Stepwise design of a nanobody against a TRIM7-like protein

The target was an E3 ubiquitin-protein ligase TRIM7-like protein from Cryptodira, possibly a single domain of it. Its binding site was formed largely by loops, with contributions from strands and helices, and mixed aromatic and aliphatic side chains with acidic ones.

Target sequence: WEKWKSQQPVEISSGLEEGIHIFMKKYTILKKTLQKFKDTLSSELEREWANVTLDPDTAHELLTLSEDGKTVSWGGWHVLPHNSKRFNLAPCVLGCEGFISGRHYWEVGDGGDWWAVGVARESVRREEWIRCDPEEGIWALSLHTNQDFAFTCPLTLSWSPKRIRVSLDYEGGQVAFFDANSWASIFTFPPASFAGERIFPFFWVHGDDSQLRLYP

Starting nanobody (VHH) sequence: QVQLVETGGGLVQAGGSLRLSCAASGRLSSFSIMAWFRQAPGTEREFVALITGGGSTYYADSVKGRFVISRDNDKNMAYLQMNSLKSEDTAIYYCGAQKKYSPLDPSTLEAYDYWGQGTQVTVSS

Modelled complex:
Amino acid sequence: WEKWKSQQPVEISSGLEEGIHIFMKKYTILKKTLQKFKDTLSSELEREWANVTLDPDTAHELLTLSEDGKTVSWGGWHVLPHNSKRFNLAPCVLGCEGFISGRHYWEVGDGGDWWAVGVARESVRREEWIRCDPEEGIWALSLHTNQDFAFTCPLTLSWSPKRIRVSLDYEGGQVAFFDANSWASIFTFPPASFAGERIFPFFWVHGDDSQLRLYP
Amino acid sequence: QVQLVETGGGLVQAGGSLRLSCAASGRLSSFSIMAWFRQAPGTEREFVALITGGGSTYYADSVKGRFVISRDNDKNMAYLQMNSLKSEDTAIYYCGAQKKYSPLDPSTLEAYDYWGQGTQVTVSS
């Protein structure tokens, strides 16, 4: 078998040596081609990773946003002047950038006990109480320990992953959630039509010790 | 415990005005919502208006534009200015307040922990 011939260093005829050389050239080309595919796929994934920052003009009066726009927590006490974009009753906040096309994802983690994440239509109601319901323009996944909140946000995790990937496919009308570490699917909403409306990252933070952090 | 006492009810002619007051006997969190509900004979208690600790307001459609809710956090008071009163506004008006921020819809009865005894408002034609 091959091991006995491994002790036959290069006493190969010129025709066989030429065949080995041609094979090695083809192998090298294949390796380079595969590396180019890897680099292209990595670049496309980076393009779809949205750099979401939180919009203080939309933030409910009880929410505290970090200066870099990457962290929201409940229990703030500074009330900004009236702003028609601000959520009046529900402790919600939107991302600064809304989407009207393409595929986007962002990751959310470090949450406490009472939160929801997802996307919302630009037209979502700001003045009155809202529910996490696609018919109201909100596609959201929540974690909470209080069953009263289930009337407001019925799609609820029974366990908390460390980091959740929120995925938006605008043309496909798809909102989906994944465990960011294992890439396992958590939930995918039925396809929807966004009808040319701008769709924003959506965040709900409720109660003591609740916070959310955006990634990257 | 917080006790709520409503005052300012009474008899008024249609088109007239009344101002209701709600005094809280204990300290309320600045995050607590205060609200007015009302109950007419033969009906369930219904939402009228609410005000957050930060001064944000929300009104039932039937009173929007005619009623104004306000709050004085230093005095632990909430007020309901009722203008352009109609016979349909005849009811017992109740003040409600939260012990702490509730995860429930604040236009529902279940969102409130403290209630006053109510004050009668009667609007004659």

All structures and effects on binding came from computation rather than experiment. Residues were numbered sequentially along each chain, without an antibody numbering scheme.

In the starting binder, CDR1 lay against target L62 and G76, CDR2 met target N88, L89 and E128, and CDR3 reached an aromatic region that included target W74, W129, F149 and H206. Each step was made from the best design so far and compared with it.

1. F31E with L104R likely made the nanobody a tighter binder, and both replacements were carried forward. In CDR3, L104 had touched target D148; arginine formed a salt bridge with it and also reached target F151. In CDR1, E31 kept the contact with target L62 and traded target G76 for packing and a hydrogen bond with W74, although it lay near the like-charged target D208. Elsewhere, binder G53 gained a backbone hydrogen bond to target W77, while bonds to target N88 and L89 disappeared. Charge pairing plausibly helped, but neither replacement was tested alone.

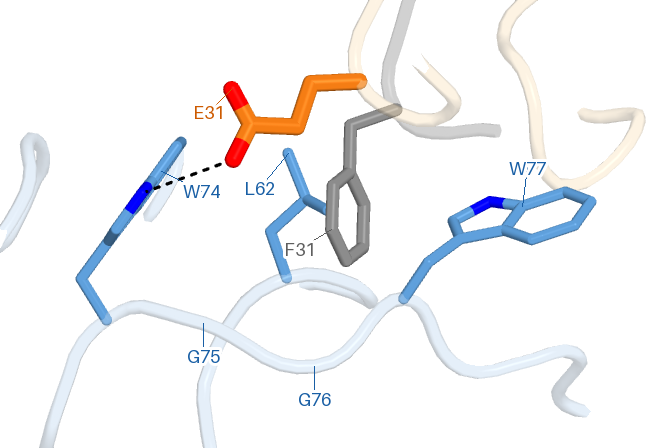
F31E, with the old side chain in gray, the new one in orange, and target L62, W74, G75, G76 and W77 in blue. Each close-up shows one of several predicted models, with close polar atoms joined by dashes; a bond that most other predictions lack is treated as absent in the text.

2. For predicted binding, G54R with P103Y was a large setback and was discarded. In CDR2, G54 had hydrogen-bonded to target E61 through its backbone; arginine instead lay against target E61 and W77 and bonded to the H78 backbone. In CDR3, tyrosine reached target W114 and N146 but gave up proline's contact with target F149 and its backbone hydrogen bond to T152. The bulkier side chains may have displaced both loops.

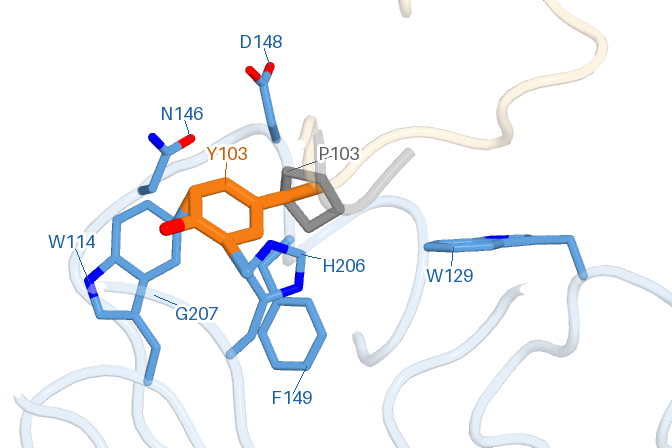
P103Y among target W114, N146, D148, F149 and H206.

3. Against the best design so far, the R104M and D105F variant ranked far lower for predicted binding and was dropped. Methionine lost the salt bridge to target D148 and the contact with F151, and only grazed target W129. Binder F105 retained aspartate's contact with target W129 and added R131. Hydrophobic contact in CDR3 apparently could not replace the charge pair, although either replacement could have contributed.

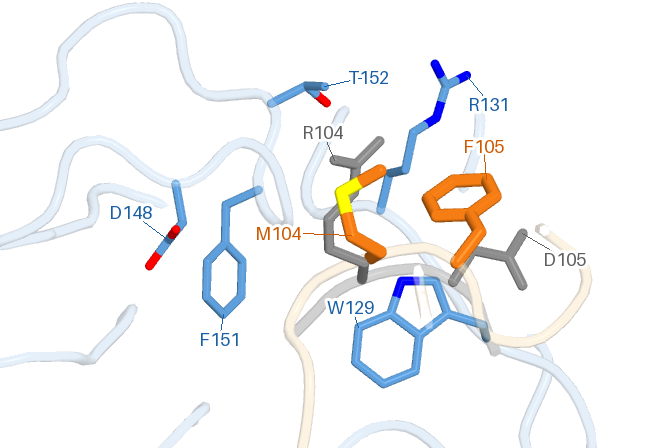
R104M and D105F with target W129, R131, D148, F151 and T152.

4. G54R alone was predicted to lower affinity and was not kept. Arginine touched target E61, L62 and W77 and bonded to the target backbone at E61 and G76. However, the hydrogen bonds from binder E31 to target W74 and from binder G53 to target W77 were lost, suggesting that it disturbed its neighbours. The larger loss in step 2 implied that P103Y had done additional harm there.

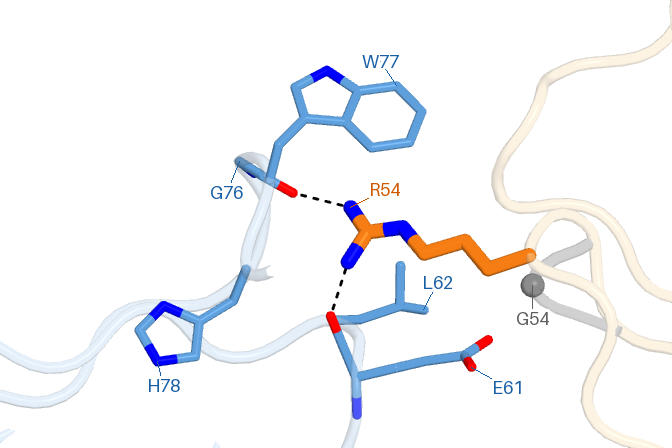
G54R beside target E61, L62, G76, W77 and H78.

5. The prediction for T52A with P103T was much poorer binding, and the pair was discarded. In CDR2, alanine touched target W77 but lacked the hydroxyl with which T52 had bonded to target E61. Binder T103 kept target H206 and gained W114, but lost D148, F149 and the backbone bond to T152. Either set of losses could have mattered.

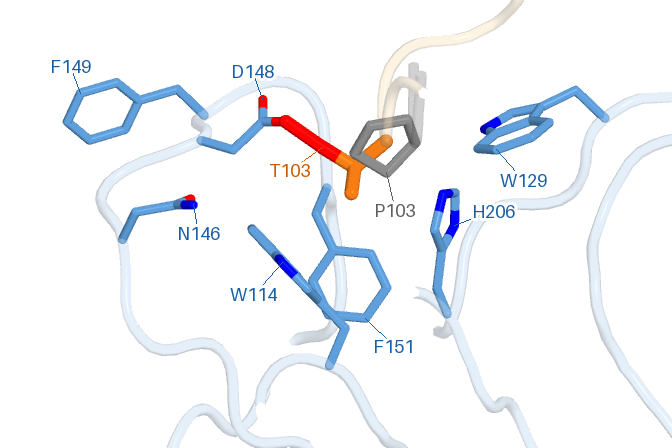
P103T with target W114, D148, F149 and H206.

6. G54S likely made the nanobody a looser binder, so glycine stayed. Serine touched and hydrogen-bonded to target E61, the partner of the original backbone bond, so the contacts did not explain the decline. Since arginine had also fared worse, this loop may have needed glycine's small size or its unusual backbone freedom.

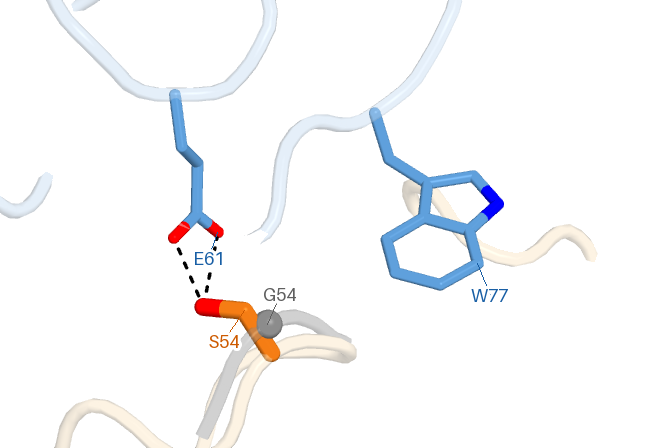
G54S next to target E61 and W77.

7. In terms of modelled binding, P103Q was a setback and was not retained. Glutamine preserved proline's contacts, reached target W114 and hydrogen-bonded to target H206. Bonds to target N88 and L89 also returned, while that from binder G53 to target W77 was lost. The added contacts may have been outweighed by the cost of burying an amide or losing proline's rigidity.

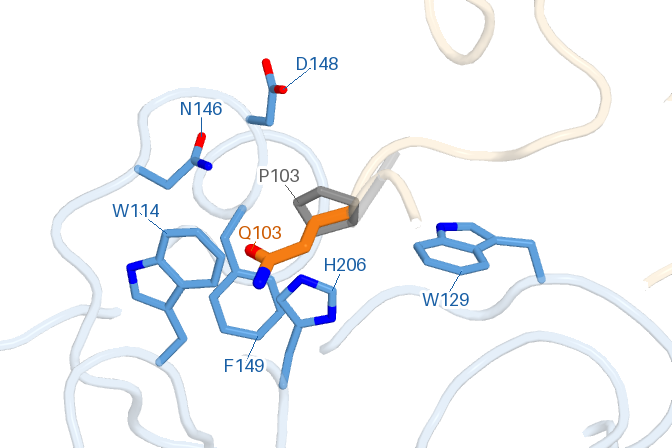
P103Q among target W114, D148, F149 and H206.

8. Compared with the best design so far, Y101Q with D105S ranked far lower for computed binding and was dropped. In CDR3, the Y101 ring had rested against target W74, P91 and H206. Of these, glutamine kept only W74, while bonding to the target L89 backbone. Binder S105 still touched target W129, as aspartate had. Lost aromatic packing was the likelier cause, although it was not isolated.

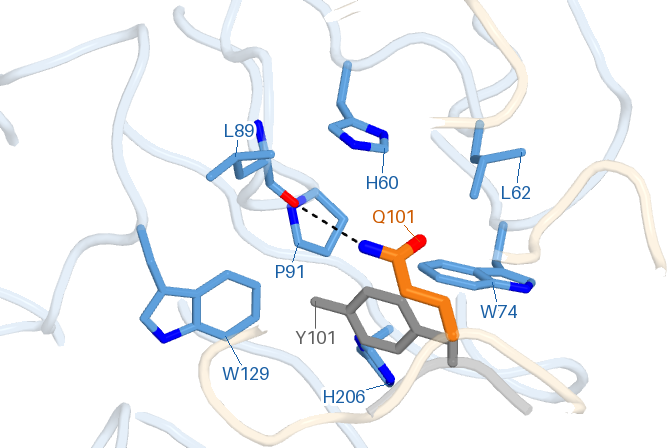
Y101Q with target W74, L89, P91 and H206.

9. The G53I and R104M variant was classed as affinity-lowering in the prediction and was set aside. In CDR2, isoleucine replaced glycine's backbone hydrogen bond to target W77 with nonpolar contact. Methionine again lost target D148 and F151. This recurrence supported a role for the salt bridge, but R104M was never made alone.

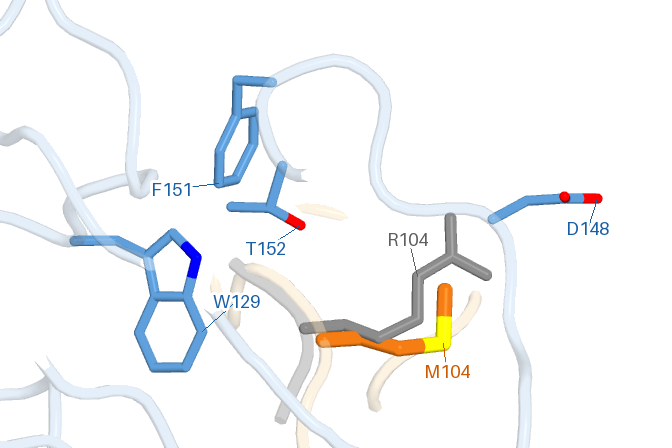
R104M near target W129, D148, F151 and T152.

10. T57N left predicted binding essentially unaffected and was not adopted. In CDR2, threonine had only brushed target N88, whereas the N57 backbone and the neighbouring binder S56 both hydrogen-bonded to it. These bonds seemed to be worth little, perhaps because water could satisfy the same groups.

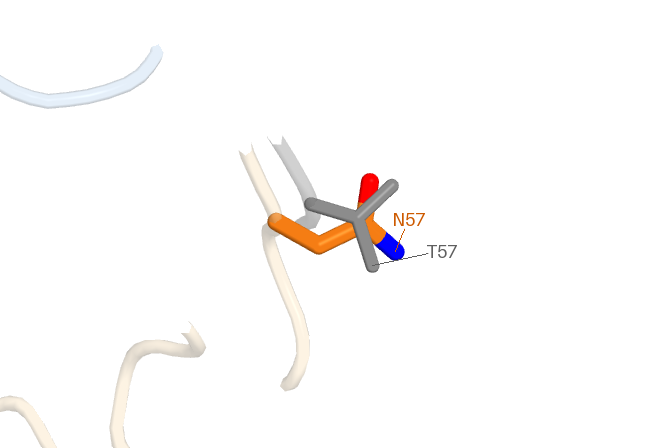
T57N, with no target residue close enough to be drawn.

11. E31Q with S102P was expected to make the nanobody a looser binder, and neither was kept. Glutamine stayed against target L62 and W74 and removed the like-charge pairing with target D208, but lost the hydrogen bond to W74. In CDR3, serine had skimmed target W129, and proline skimmed both W129 and H206. A weaker hydrogen-bond acceptor or an overconstrained loop could have accounted for the decline.

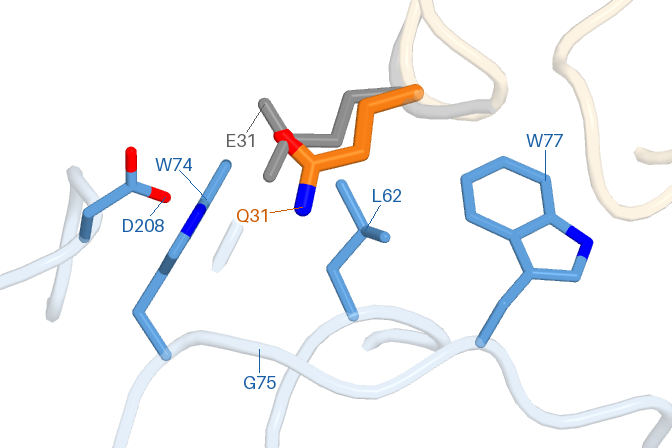
E31Q with target L62, W74, W77 and D208.

12. For predicted binding, P103L was a loss, and proline remained. Leucine kept target D148, F149 and H206 and added W114, but the backbone bond to target T152 disappeared. Because glutamine had kept that bond and also fared worse, the loop shape imposed by proline was the more consistent explanation.

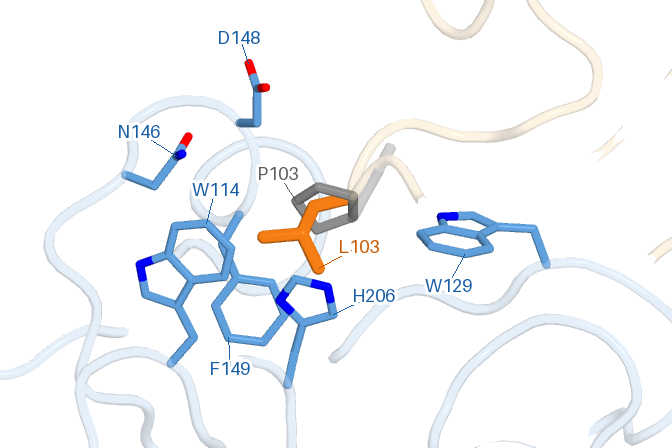
P103L among target W114, D148, F149 and H206.

13. The T52S variant ranked about equally with the best design so far for modelled binding and was not carried forward. Serine preserved the hydrogen bond to target E61 and also touched target W77. This suggested that threonine's methyl group was dispensable when the hydroxyl remained.

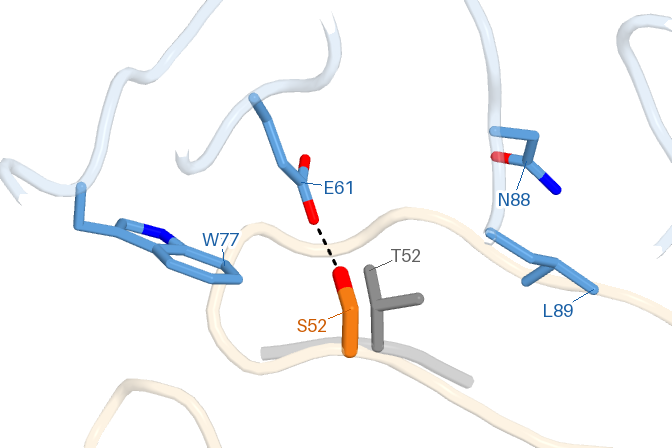
T52S with target E61, W77, N88 and L89.

14. S30M was predicted to enhance affinity and joined E31 and R104 in the best design so far. Both serine and methionine at this CDR1 position lay against target W77, but the longer, sulfur-containing side chain probably suited the indole ring better. The gain came despite loss of the backbone bond from binder G53 to the same tryptophan.

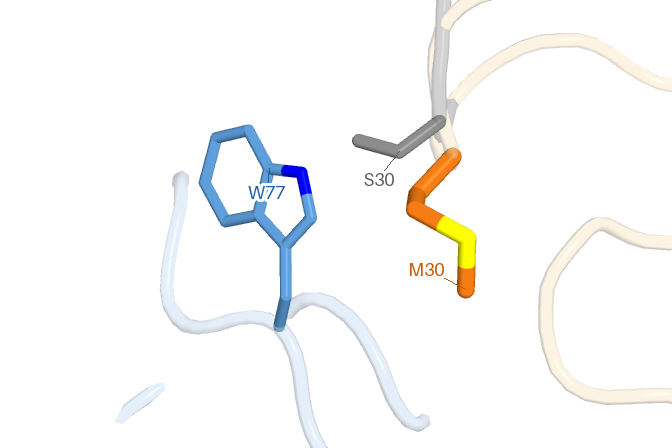
S30M beside target W77.

15. The computed verdict on L109E was essentially unchanged binding, and leucine was retained. Neither side chain at this CDR3 position made a lasting contact with the target, which probably explained why the added charge mattered little.

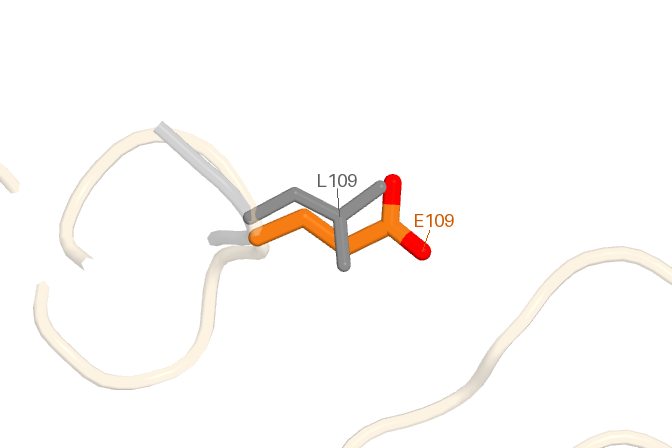
L109E, with no target residue near enough to be shown.

16. Y101F likely made the nanobody a tighter binder and was carried forward. Phenylalanine maintained the ring's contacts with target W74, P91 and H206 and added target W129. Tyrosine had made no hydrogen bond to the target in the preceding best design, so removing its hydroxyl plausibly eased burial in this largely nonpolar pocket.

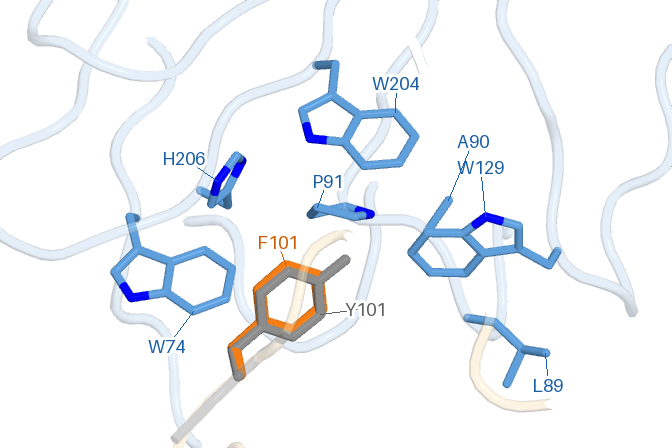
Y101F among target W74, P91, W129 and H206.

17. In terms of predicted binding, G54W with F101I was a large move backward and was discarded. Tryptophan lay against target H60, E61 and L62 but lost glycine's backbone bond to E61. Isoleucine kept target W74 and H206 while losing P91 and W129, suggesting that a branched side chain could not fill the space of a flat ring. The two effects were not separated.

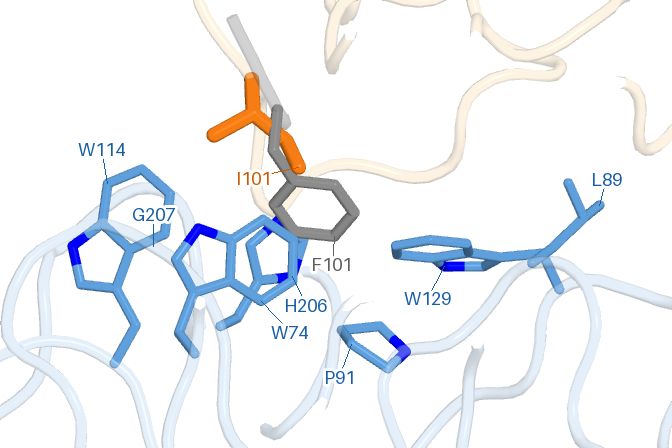
F101I with target W74, P91, W129 and H206.

The best design overall emerged from step 16 and carried S30M, F31E, Y101F and L104R. Its predicted binding was far better than that of the starting nanobody, and its interface was modelled with confidence.

Final sequence: QVQLVETGGGLVQAGGSLRLSCAASGRLSMESIMAWFRQAPGTEREFVALITGGGSTYYADSVKGRFVISRDNDKNMAYLQMNSLKSEDTAIYYCGAQKKFSPRDPSTLEAYDYWGQGTQVTVSS

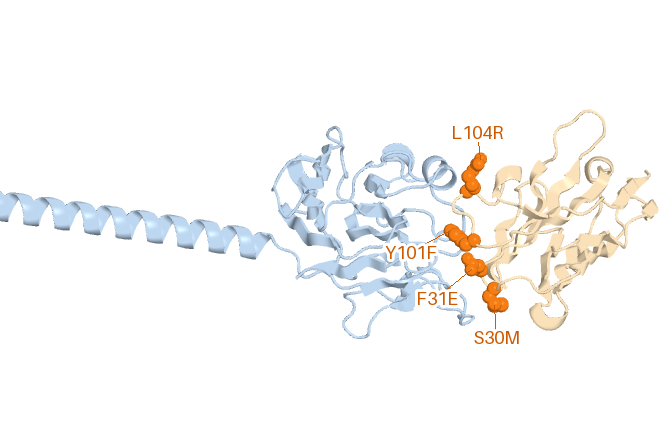
The final complex, with the target in pale blue, the binder in pale orange and the side chains that differ from the start as orange spheres.

The predictions favored a CDR3 with phenylalanine at binder position 101, set among target W74, P91, W129 and H206, and proline at 103, against target D148, F149 and H206. They also favored arginine at binder position 104, paired with target D148, and glutamate at 31, beside target L62 and W74, although these two were supported only by combined replacements. Elsewhere in the binder, the preferred design had methionine at 30 against target W77, with a small hydroxyl side chain at 52 and glycine at 54 both bonding to target E61. The replacements tried at binder positions 57 and 109 made little difference. The predictions disfavored every variant that replaced binder G54 or P103, removed the ring at 101 or gave up the positive charge at 104, even when it gained other contacts.